# Walking a nanobody across the surface of a DUF7782 domain

The target is a DUF7782 domain-containing protein from Mycobacteriales.

Target sequence: MIEEITGAGEEITGPEAQAFLTRRRYLRETSDAELLDKRLSVAPVMLEEHSLPGEEGWQQVGSAVRRPGGPAAVLGVDEVSRALLAGCRGQVPLQTLIELLAGFHGVDPDALATAALPVVREAIGRGILYEAN

Starting nanobody, each chain being numbered sequentially from its first residue: QVQLVESGGGLVQPGGSLRLSCAASGFTSDYYIMGWYRQAPGKQRELVARFLSTGLTKYADSVKGRFTISGDNAKNTVYLQMNSLKPEDTAVYYCNAVVLVNPRTGGFRDYWGQGTQVTVSS

Folding the sequences together gives this model.
């Protein structure tokens, strides 16, 4: 398990632990500029809408995406973030998706990228986004 | 259905000029990016220039100052004016369009043309 650190051999445990370490390495080794040029893919996820009762009936107060069968892989999202994630289908660079959404919303693409990149990195860390290559 | 048709490629001497055109039909949205990628034999396809339907443009460093991308909304067409051509610009040039079909749900469509050959040789 920690053999090479203590003079004993390192032990890799389980496919899920290996996938986690792989995602951490990817995030550490990929700059923001490089990430914007990647063609990312969204894993099969479910969109969850969270509502509270109010005077006019159920009122939506938030949204999240969750990987099937993975209770720890939940990510809270707003409308722009969930549209961005759904557009990640491995065919176009992340920057292209951001620029199109920024144009529709009438905002500066660089500002939207700055806001979106932390969400994208969290999604990669949770296994919600990945680069298939 | 969207179709992209490229034209304007050919053989030209170093220092010469060419103008590529990409005509799109069937767009369903006012929010799109059209652009040009190129691929030389044995190399990966690389971005040359992009035109956002909002008017913004972007260029690869290797072509800045020599190439100009522009759009004609009335014809759904983008143009790549290529000046001061060099032998290293020799490649197949592909038109690409990415269209935002549904901004609320993240509906994007990606389209590619068939390519047009540009050859810069003495």
């Amino acid at each position: 398990m920690i053999e090479e650190i203590t003079g004993a051999g390192e032990e890799i445990t389980g496919p899920e632990a290996q996938a986690f370490l792989t995602r951490r390495r990817y995030l550490r080794e990929t700059s923001d500029a490089e990430l914007l040029d990647k063609r990312l893919s969204v894993a099969p996820v479910m969109l969850e809408e969270h509502s509270l009762p109010g005077e006019e009936g159920w009122q939506q107060v938030g949204s999240a995406v969750r990987r099937p069968g993975g209770p720890a892989a939940v990510l809270g999202v707003d409308e722009v973030s969930r549209a961005l994630l759904a557009g990640c289908r491995g065919q176009v660079p992340l920057q292209t998706l951001i620029e199109l959404l920024a144009g529709f919303h009438g905002v500066d693409p660089d500002a939207l990228a700055t806001a979106a990149l932390p969400v994208v990195r969290e999604a990669i860390g949770r296994g919600i986004l990945y680069e298939a290559n | 259905q969207v179709q992209l048709v490229e034209s304007g490629g050919g053989l030209v001497q170093p220092g010469g000029s060419l103008r590529l055109s990409c005509a799109a039909s069937g767009f369903t949205s006012d929010y799109y990016i059209m652009g040009w990628y190129r691929q030389a034999p044995g190399k990966q396809r690389e971005l040359v220039a992009r035109f956002l339907s909002t008017g913004l443009t972007k260029y690869a460093d290797s072509v800045k100052g020599r190439f100009t991308i522009s759009g004609d909304n009335a014809k759904n067409t983008v143009y790549l004016q290529m000046n001061s051509l060099k032998p290293e610009d020799t490649a197949v040039y592909y038109c690409n369009a990415v269209v935002l079909v549904n901004p609320r749900t993240g509906g994007f469509r990606d389209y590619w043309g068939q390519g047009t050959q540009v050859t810069v040789s003495s």

Every structure, gain, loss and neutral effect described here is a computational estimate, not a laboratory measurement.

## Along the CDR3 loop

According to the prediction, G106→V makes the binder worse at holding the target. In the reference, here the starting nanobody, G106 sits in CDR3 and only grazes the target's A83, A86 and G87. V106 packs against all three and against L101 of the target, and its backbone hydrogen-bonds to the target's R89. The cost appears nearby: the binder's L100 loses its packing on the target's L100 and L101, and F108 loses L101 while picking up Q91 and V92. L56 also gains a contact with P109. A plausible reading is that the bulkier side chain disturbs its hydrophobic neighbors. The reference is unchanged.

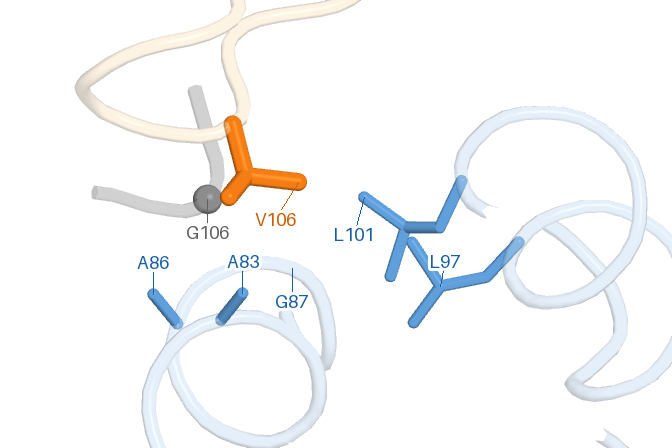
Close-up of G106→V, old side chain gray and new one orange, with the target's A83, A86, G87, L97 and L101 in blue. The close-ups each come from a single predicted structure, whose polar contacts are dashed; the text counts only contacts that most of the models share.

Relative to the running best, V101→I makes the predicted interaction with the target neither stronger nor weaker. This CDR3 residue has no steady contact with the target as valine, and none as isoleucine. The two side chains are both hydrophobic and close in size, so a neutral result fits. The reference stays as it was.

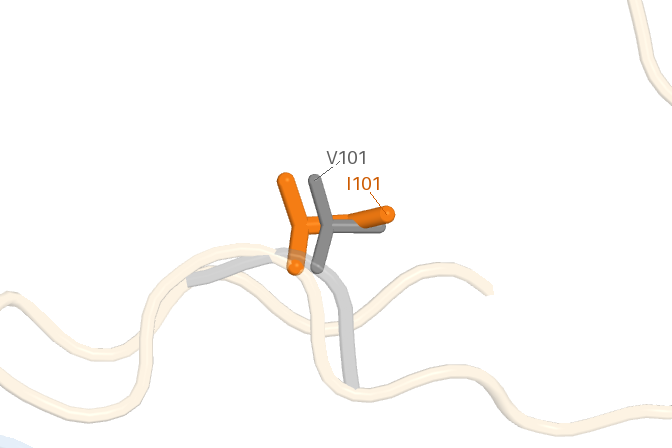
Close-up of V101→I, with no target residue near enough to be drawn.

## CDR1 and its neighbors

Y31→V/L52→I/R104→K renders the binder less potent at binding the target, by prediction. In CDR1, Y31 packs on the target's G103 and F104; V31 keeps F104, loses G103 and reaches L100. In CDR2, I52 packs on the target's E99 just as L52 did. In CDR3, R104 forms a salt bridge with the target's E79, although the target's like-charged R82 is close by; K104 only brushes E79 and A83. F108 also shifts, leaving the target's L100 and L101 for R89 and V92. The lost salt bridge may contribute, but three substitutions arrive together and their shares cannot be separated. The reference is kept.

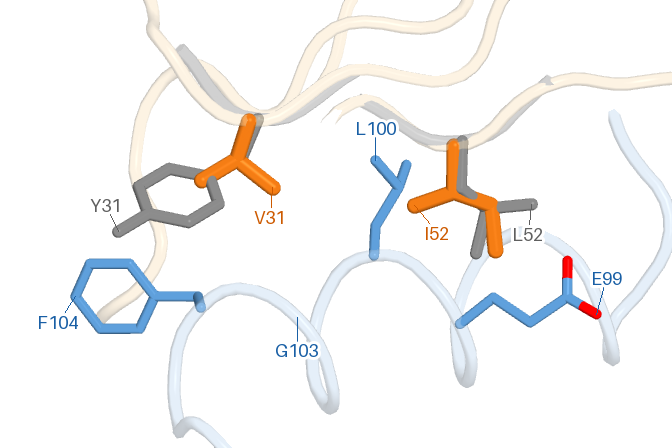
Close-up of Y31→V and L52→I, with the target's E99, L100, G103 and F104.

On this prediction, I33→Y would make binding weaker. I33, in CDR1, packs on the target's T96 and L100. Y33 still packs on T96 but no longer on L100. Tyrosine is larger and carries a polar hydroxyl, so it may suit this spot less well than a compact aliphatic side chain. The reference does not change.

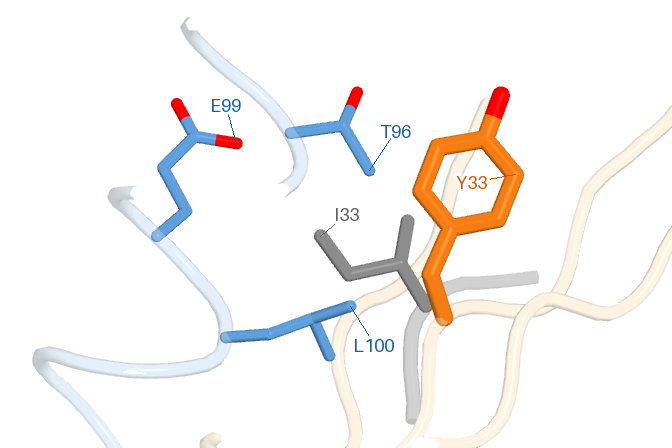
Close-up of I33→Y, with the target's T96, E99 and L100.

According to the prediction, Y32→H/I33→L/V98→S makes the binder worse at holding the target. H32 touches the target's L100 only lightly, as Y32 did. L33 packs on F104 instead of T96 and L100. In CDR3, V98 packs on the target's V92, T96 and L100, whereas S98 has no steady contact, as might be expected of a small, polar side chain replacing a hydrophobic one. The binder also shifts on the target, and R50 in CDR2 loses both its hydrogen bond to T96 and its salt bridge with E99. No single substitution can be blamed. The reference remains in place.

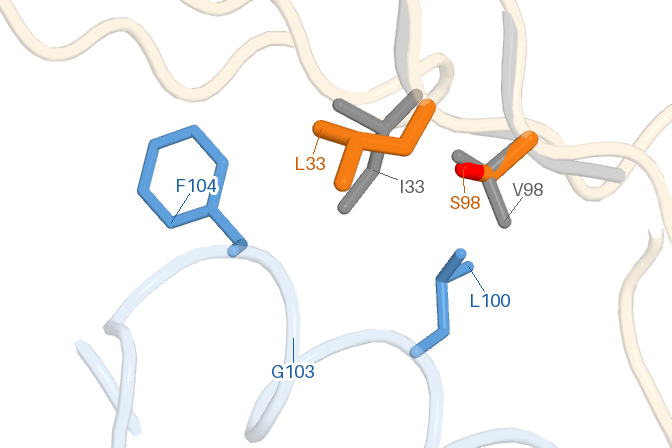
Close-up of I33→L and V98→S, the old binder laid onto the new pose, with the target's L100, G103 and F104.

Relative to the running best, Y31→I/T54→E/K58→N makes the predicted interaction with the target far weaker. Y31's packing on the target's G103 and F104 gives way to a light touch of I31 on R89. In CDR2, T54 merely grazes G103, while E54 packs on A86. K58, also in CDR2, holds a salt bridge with the target's E99; N58 packs on F104 instead, and being uncharged it cannot restore that bridge. The modelled binder now sits differently on the target, so these are contacts of another arrangement, and the loss belongs to the trio. The reference is retained.

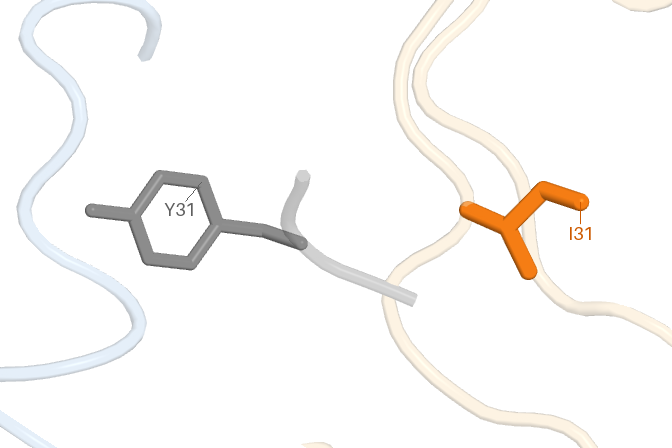
Close-up of Y31→I, the old binder laid onto the new pose, with no target residue near enough to be drawn.

## The hydrophobic residues of CDR3

Y32→E/L100→E/F108→S renders the binder much less potent at binding the target, again by prediction. In the reference, Y32 lightly touches the target's L100, the binder's L100 packs on the target's L100, L101 and F104, and F108 packs on G87, L97, L100 and L101. For this mutant the model settles on no reliable placement, so there are no new contacts to interpret. Putting charged or small polar side chains where two large hydrophobic ones had been is a likely reason, though the three effects are not isolated. The reference stands.

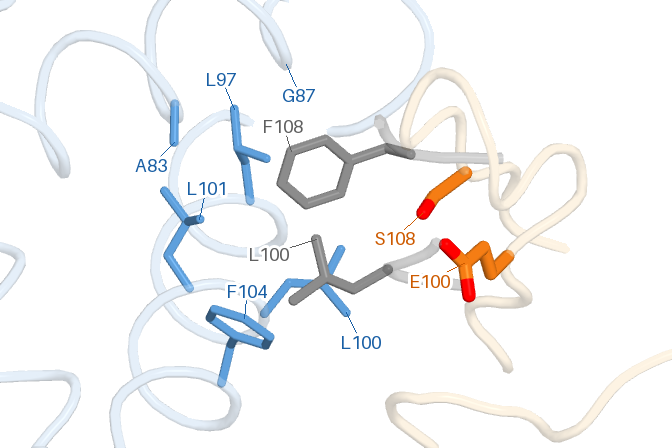
Close-up of L100→E and F108→S, with the target's A83, G87, L97, L100, L101 and F104.

On this prediction, Y31→I/R50→G/F108→L would make binding weaker. I31 packs on the target's G87 and L97 instead of G103 and F104. R50's hydrogen bond to T96 and salt bridge with E99 disappear, and G50 only grazes F104. L108 packs on the target's L100 alone, where F108 reached four residues. Glycine has no side chain with which to replace arginine's charge, which may matter here, but the whole placement differs and the substitutions are confounded. The reference is not replaced.

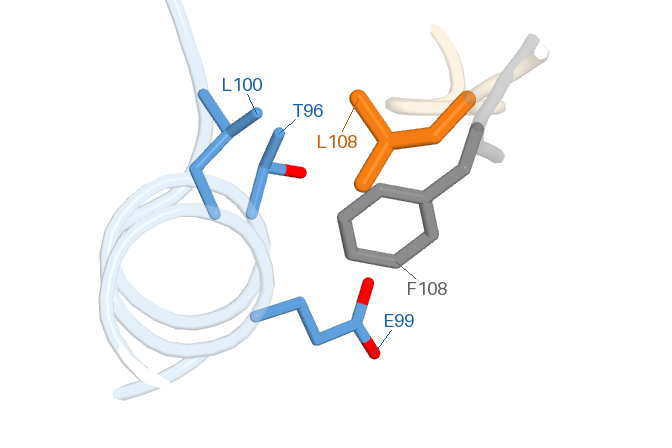
Close-up of F108→L, the old binder laid onto the new pose, with the target's T96, E99 and L100.

## CDR2 and the far end of CDR3

According to the prediction, L56→Y/K58→R/G107→D makes the binder better at holding the target. In CDR2, Y56 lightly touches the target's E99, where L56 lightly touched P109. R58 keeps K58's salt bridge with E99 and adds both packing on and a hydrogen bond to Q95. In CDR3, position 107 has no steady contact before or after. The additional contacts of R58 are the clearest candidate for the gain, but no mutant tests that substitution alone. This mutant becomes the new reference, carrying all three substitutions forward.

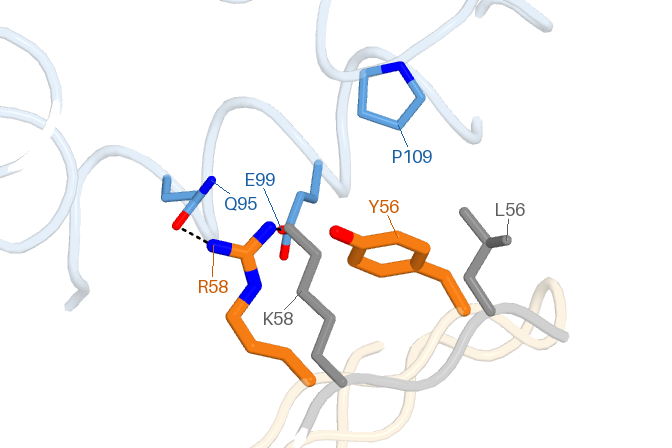
Close-up of L56→Y and K58→R, with the target's Q95, E99 and P109.

Relative to the running best, R109→E makes the predicted interaction with the target neither stronger nor weaker. Neither side chain at this CDR3 position makes a steady contact, despite the reversal of charge. Around it, D107 gains a salt bridge with the target's R89, and F108 gains Q91 and V92 but loses L101. These small changes may offset one another. The reference, with Y56, R58 and D107, is kept.

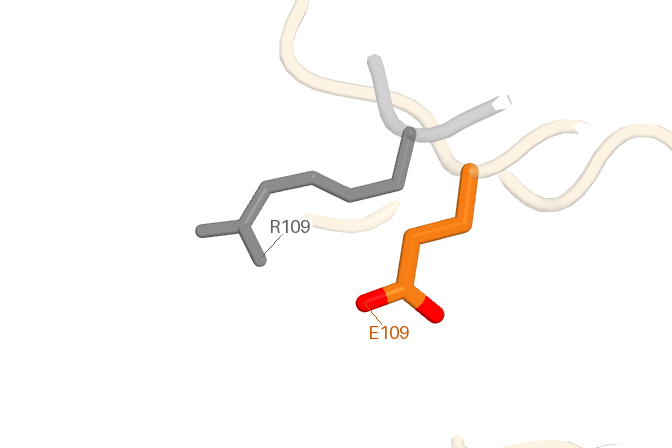
Close-up of R109→E, with no target residue near enough to be drawn.

## Y31 and I33 in CDR1

Y31→E renders the binder less potent at binding the target, according to the model. Y31 packs on the target's G103 and F104. E31 still packs on F104, and its side chain hydrogen-bonds to that residue's backbone, but the contact with G103 is gone. The new hydrogen bond apparently does not make up for replacing an aromatic ring with a charged group. The reference is unchanged.

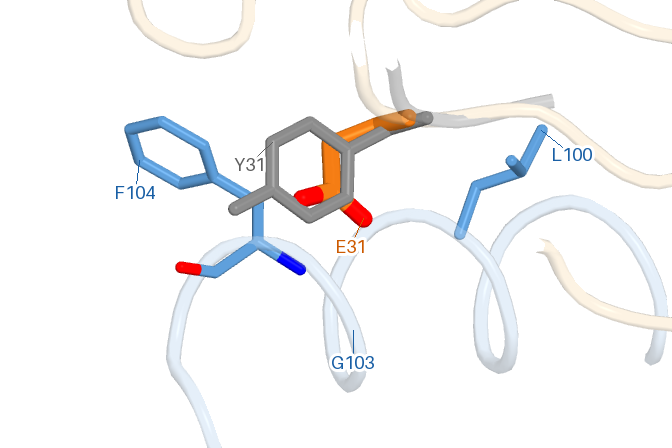
Close-up of Y31→E, with the target's L100, G103 and F104.

On this prediction, I33→V would make binding stronger. V33 still packs on the target's L100 but gives up I33's contact with T96, and the binder's L100 no longer packs on F104. The list of contacts has become shorter, so it does not explain the improvement. This mutant is the new reference, with V33 joining Y56, R58 and D107.

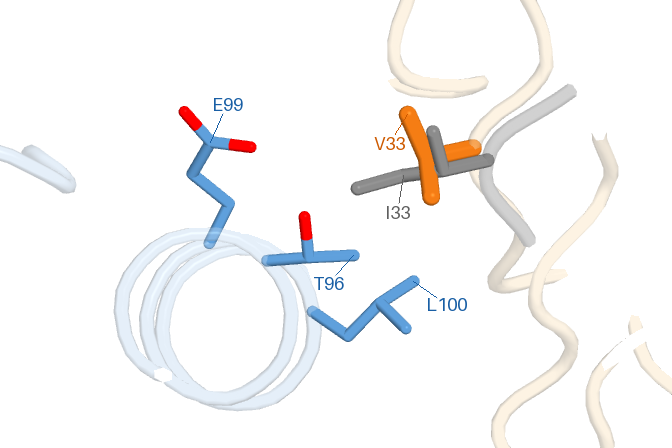
Close-up of I33→V, with the target's T96, E99 and L100.

## F108 and the surrounding positions

According to the prediction, F108→V makes the binder no better or worse at holding the target. F108 packs on the target's G87, L97, L100 and L101; V108 packs only on V92. Other contacts appear: the binder's L100 packs on F104, T105 and the target's G87 share a backbone-to-backbone hydrogen bond, and D107 forms a salt bridge with R89. These may compensate for the lost hydrophobic packing. The reference retains F108.

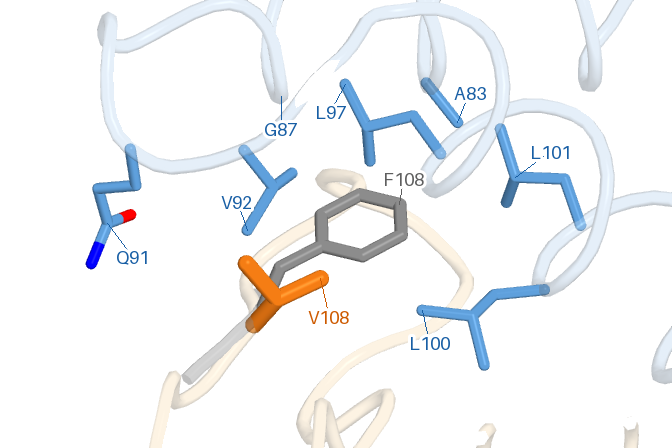
Close-up of F108→V, with the target's A83, G87, Q91, V92, L97, L100 and L101.

Relative to the running best, D30→K makes the predicted interaction with the target neither stronger nor weaker. This CDR1 position has no steady contact with the target as aspartate or as lysine, so even a reversed charge has little visible to act on. The reference stays the same.

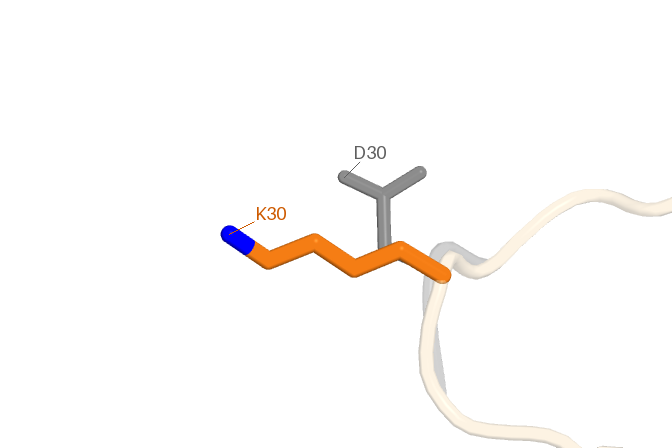
Close-up of D30→K, with no target residue near enough to be drawn.

F108→E renders the binder less potent at binding the target, by prediction. E108 packs on V92 but loses the target's G87, L97, L100 and L101. The binder's L100 gains F104, and D107 both packs on R89 and forms a salt bridge with it. Those gains do not rescue the mutant, perhaps because a charged side chain is a poor substitute for a hydrophobic one here. The reference is retained.

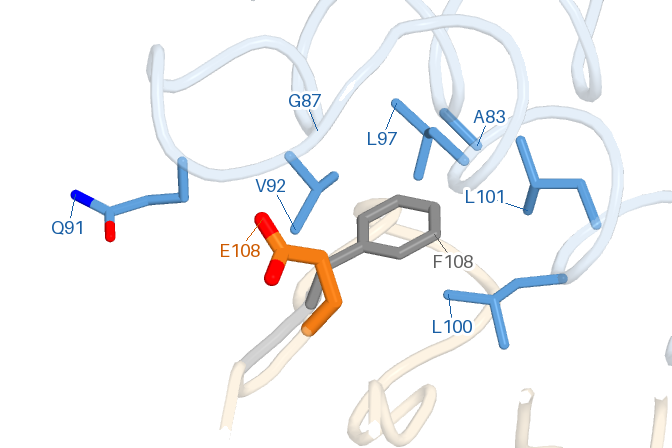
Close-up of F108→E, with the target's A83, G87, Q91, V92, L97, L100 and L101.

On this prediction, Y31→R/Y56→W/P103→E would make binding much weaker. R31 only grazes F104, losing Y31's packing on that residue and G103. W56 packs on E99 as well as on P109, the residue Y56 already contacts. In CDR3, P103 packs on the target's F104, while E103 packs on A83 and hydrogen-bonds to H105. The binder shifts: L52 exchanges E99 for G103, R58 also packs on E99, the binder's L100 gains F104, and V98 loses V92 and T96. Placing charged side chains where Y31 and P103 had packed on F104 may be costly, but the substitutions are not separable. The reference does not change.

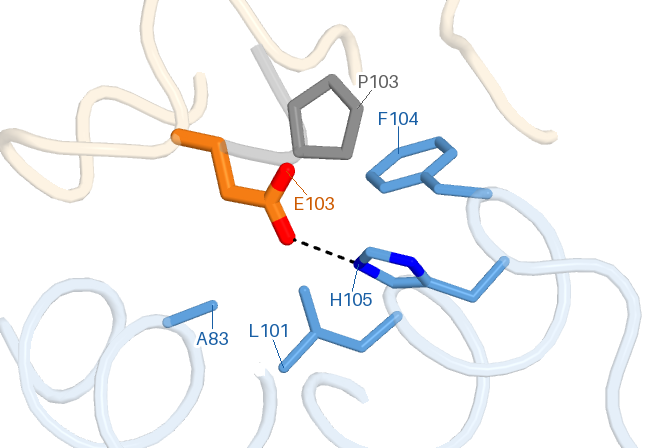
Close-up of P103→E, with the target's A83, L101, F104 and H105.

According to the prediction, F108→L makes the binder worse at holding the target. L108 packs on Q91 and V92 instead of G87, L97, L100 and L101. The binder's L100 gains F104 but loses the target's L101. Leucine is hydrophobic, as valine is, and V108 also leaves those four residues without a predicted penalty; the contacts do not clearly explain why the two differ. The reference is kept.

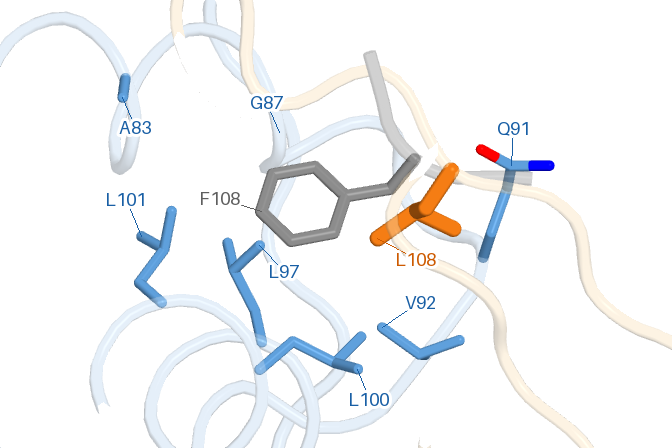
Close-up of F108→L, with the target's A83, G87, Q91, V92, L97, L100 and L101.

## The final design

The overall best by prediction is the starting nanobody with I33→V/L56→Y/K58→R/G107→D. Its modelled interface carries moderate confidence.

Final sequence: QVQLVESGGGLVQPGGSLRLSCAASGFTSDYYVMGWYRQAPGKQRELVARFLSTGYTRYADSVKGRFTISGDNAKNTVYLQMNSLKPEDTAVYYCNAVVLVNPRTGDFRDYWGQGTQVTVSS

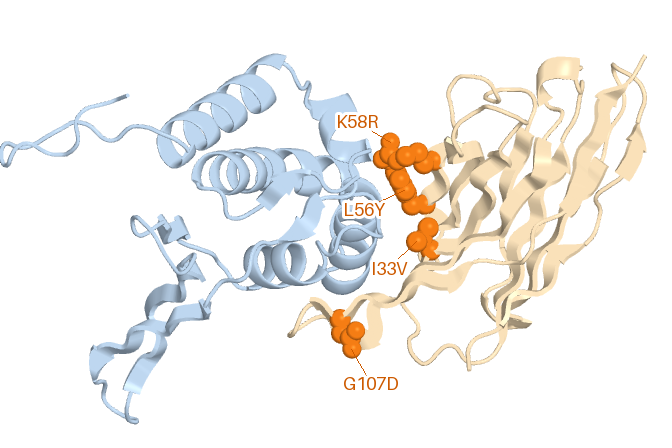
The whole final complex, target pale blue and binder pale orange, with the side chains that differ from the start as orange spheres.

## What this target wants from a binder

The predictions favor a hydrophobic center flanked by positive charge. In CDR1, position 31 is best left as tyrosine, which packs on the target's G103 and F104: glutamate alone is predicted to be worse, and the mutants with valine, isoleucine or arginine there also lose, though in company. Position 33 favors a compact, branched aliphatic side chain, with valine ahead of isoleucine and tyrosine worse.

In CDR2, arginines at 50 and 58 suit the target's acidic E99. The support is suggestive rather than clean, since every substitution at these positions came with others.

In CDR3, V98, L100 and P103 supply nonpolar contacts, and R104 pairs with E79. Polar or charged replacements at the first three, and lysine at 104, appear only in losing combinations, so keeping the originals is the cautious choice. F108 is subtler: valine is predicted to be neutral, while leucine and glutamate are worse. G106 is better left small than changed to valine, even though valine makes more contacts of its own.

Positions 30, 101 and 109 tolerate the single substitutions tried and touch little. Above all, the predictions advise against putting charge into the hydrophobic center, and against judging a substitution by its own new contacts while ignoring what its neighbors lose.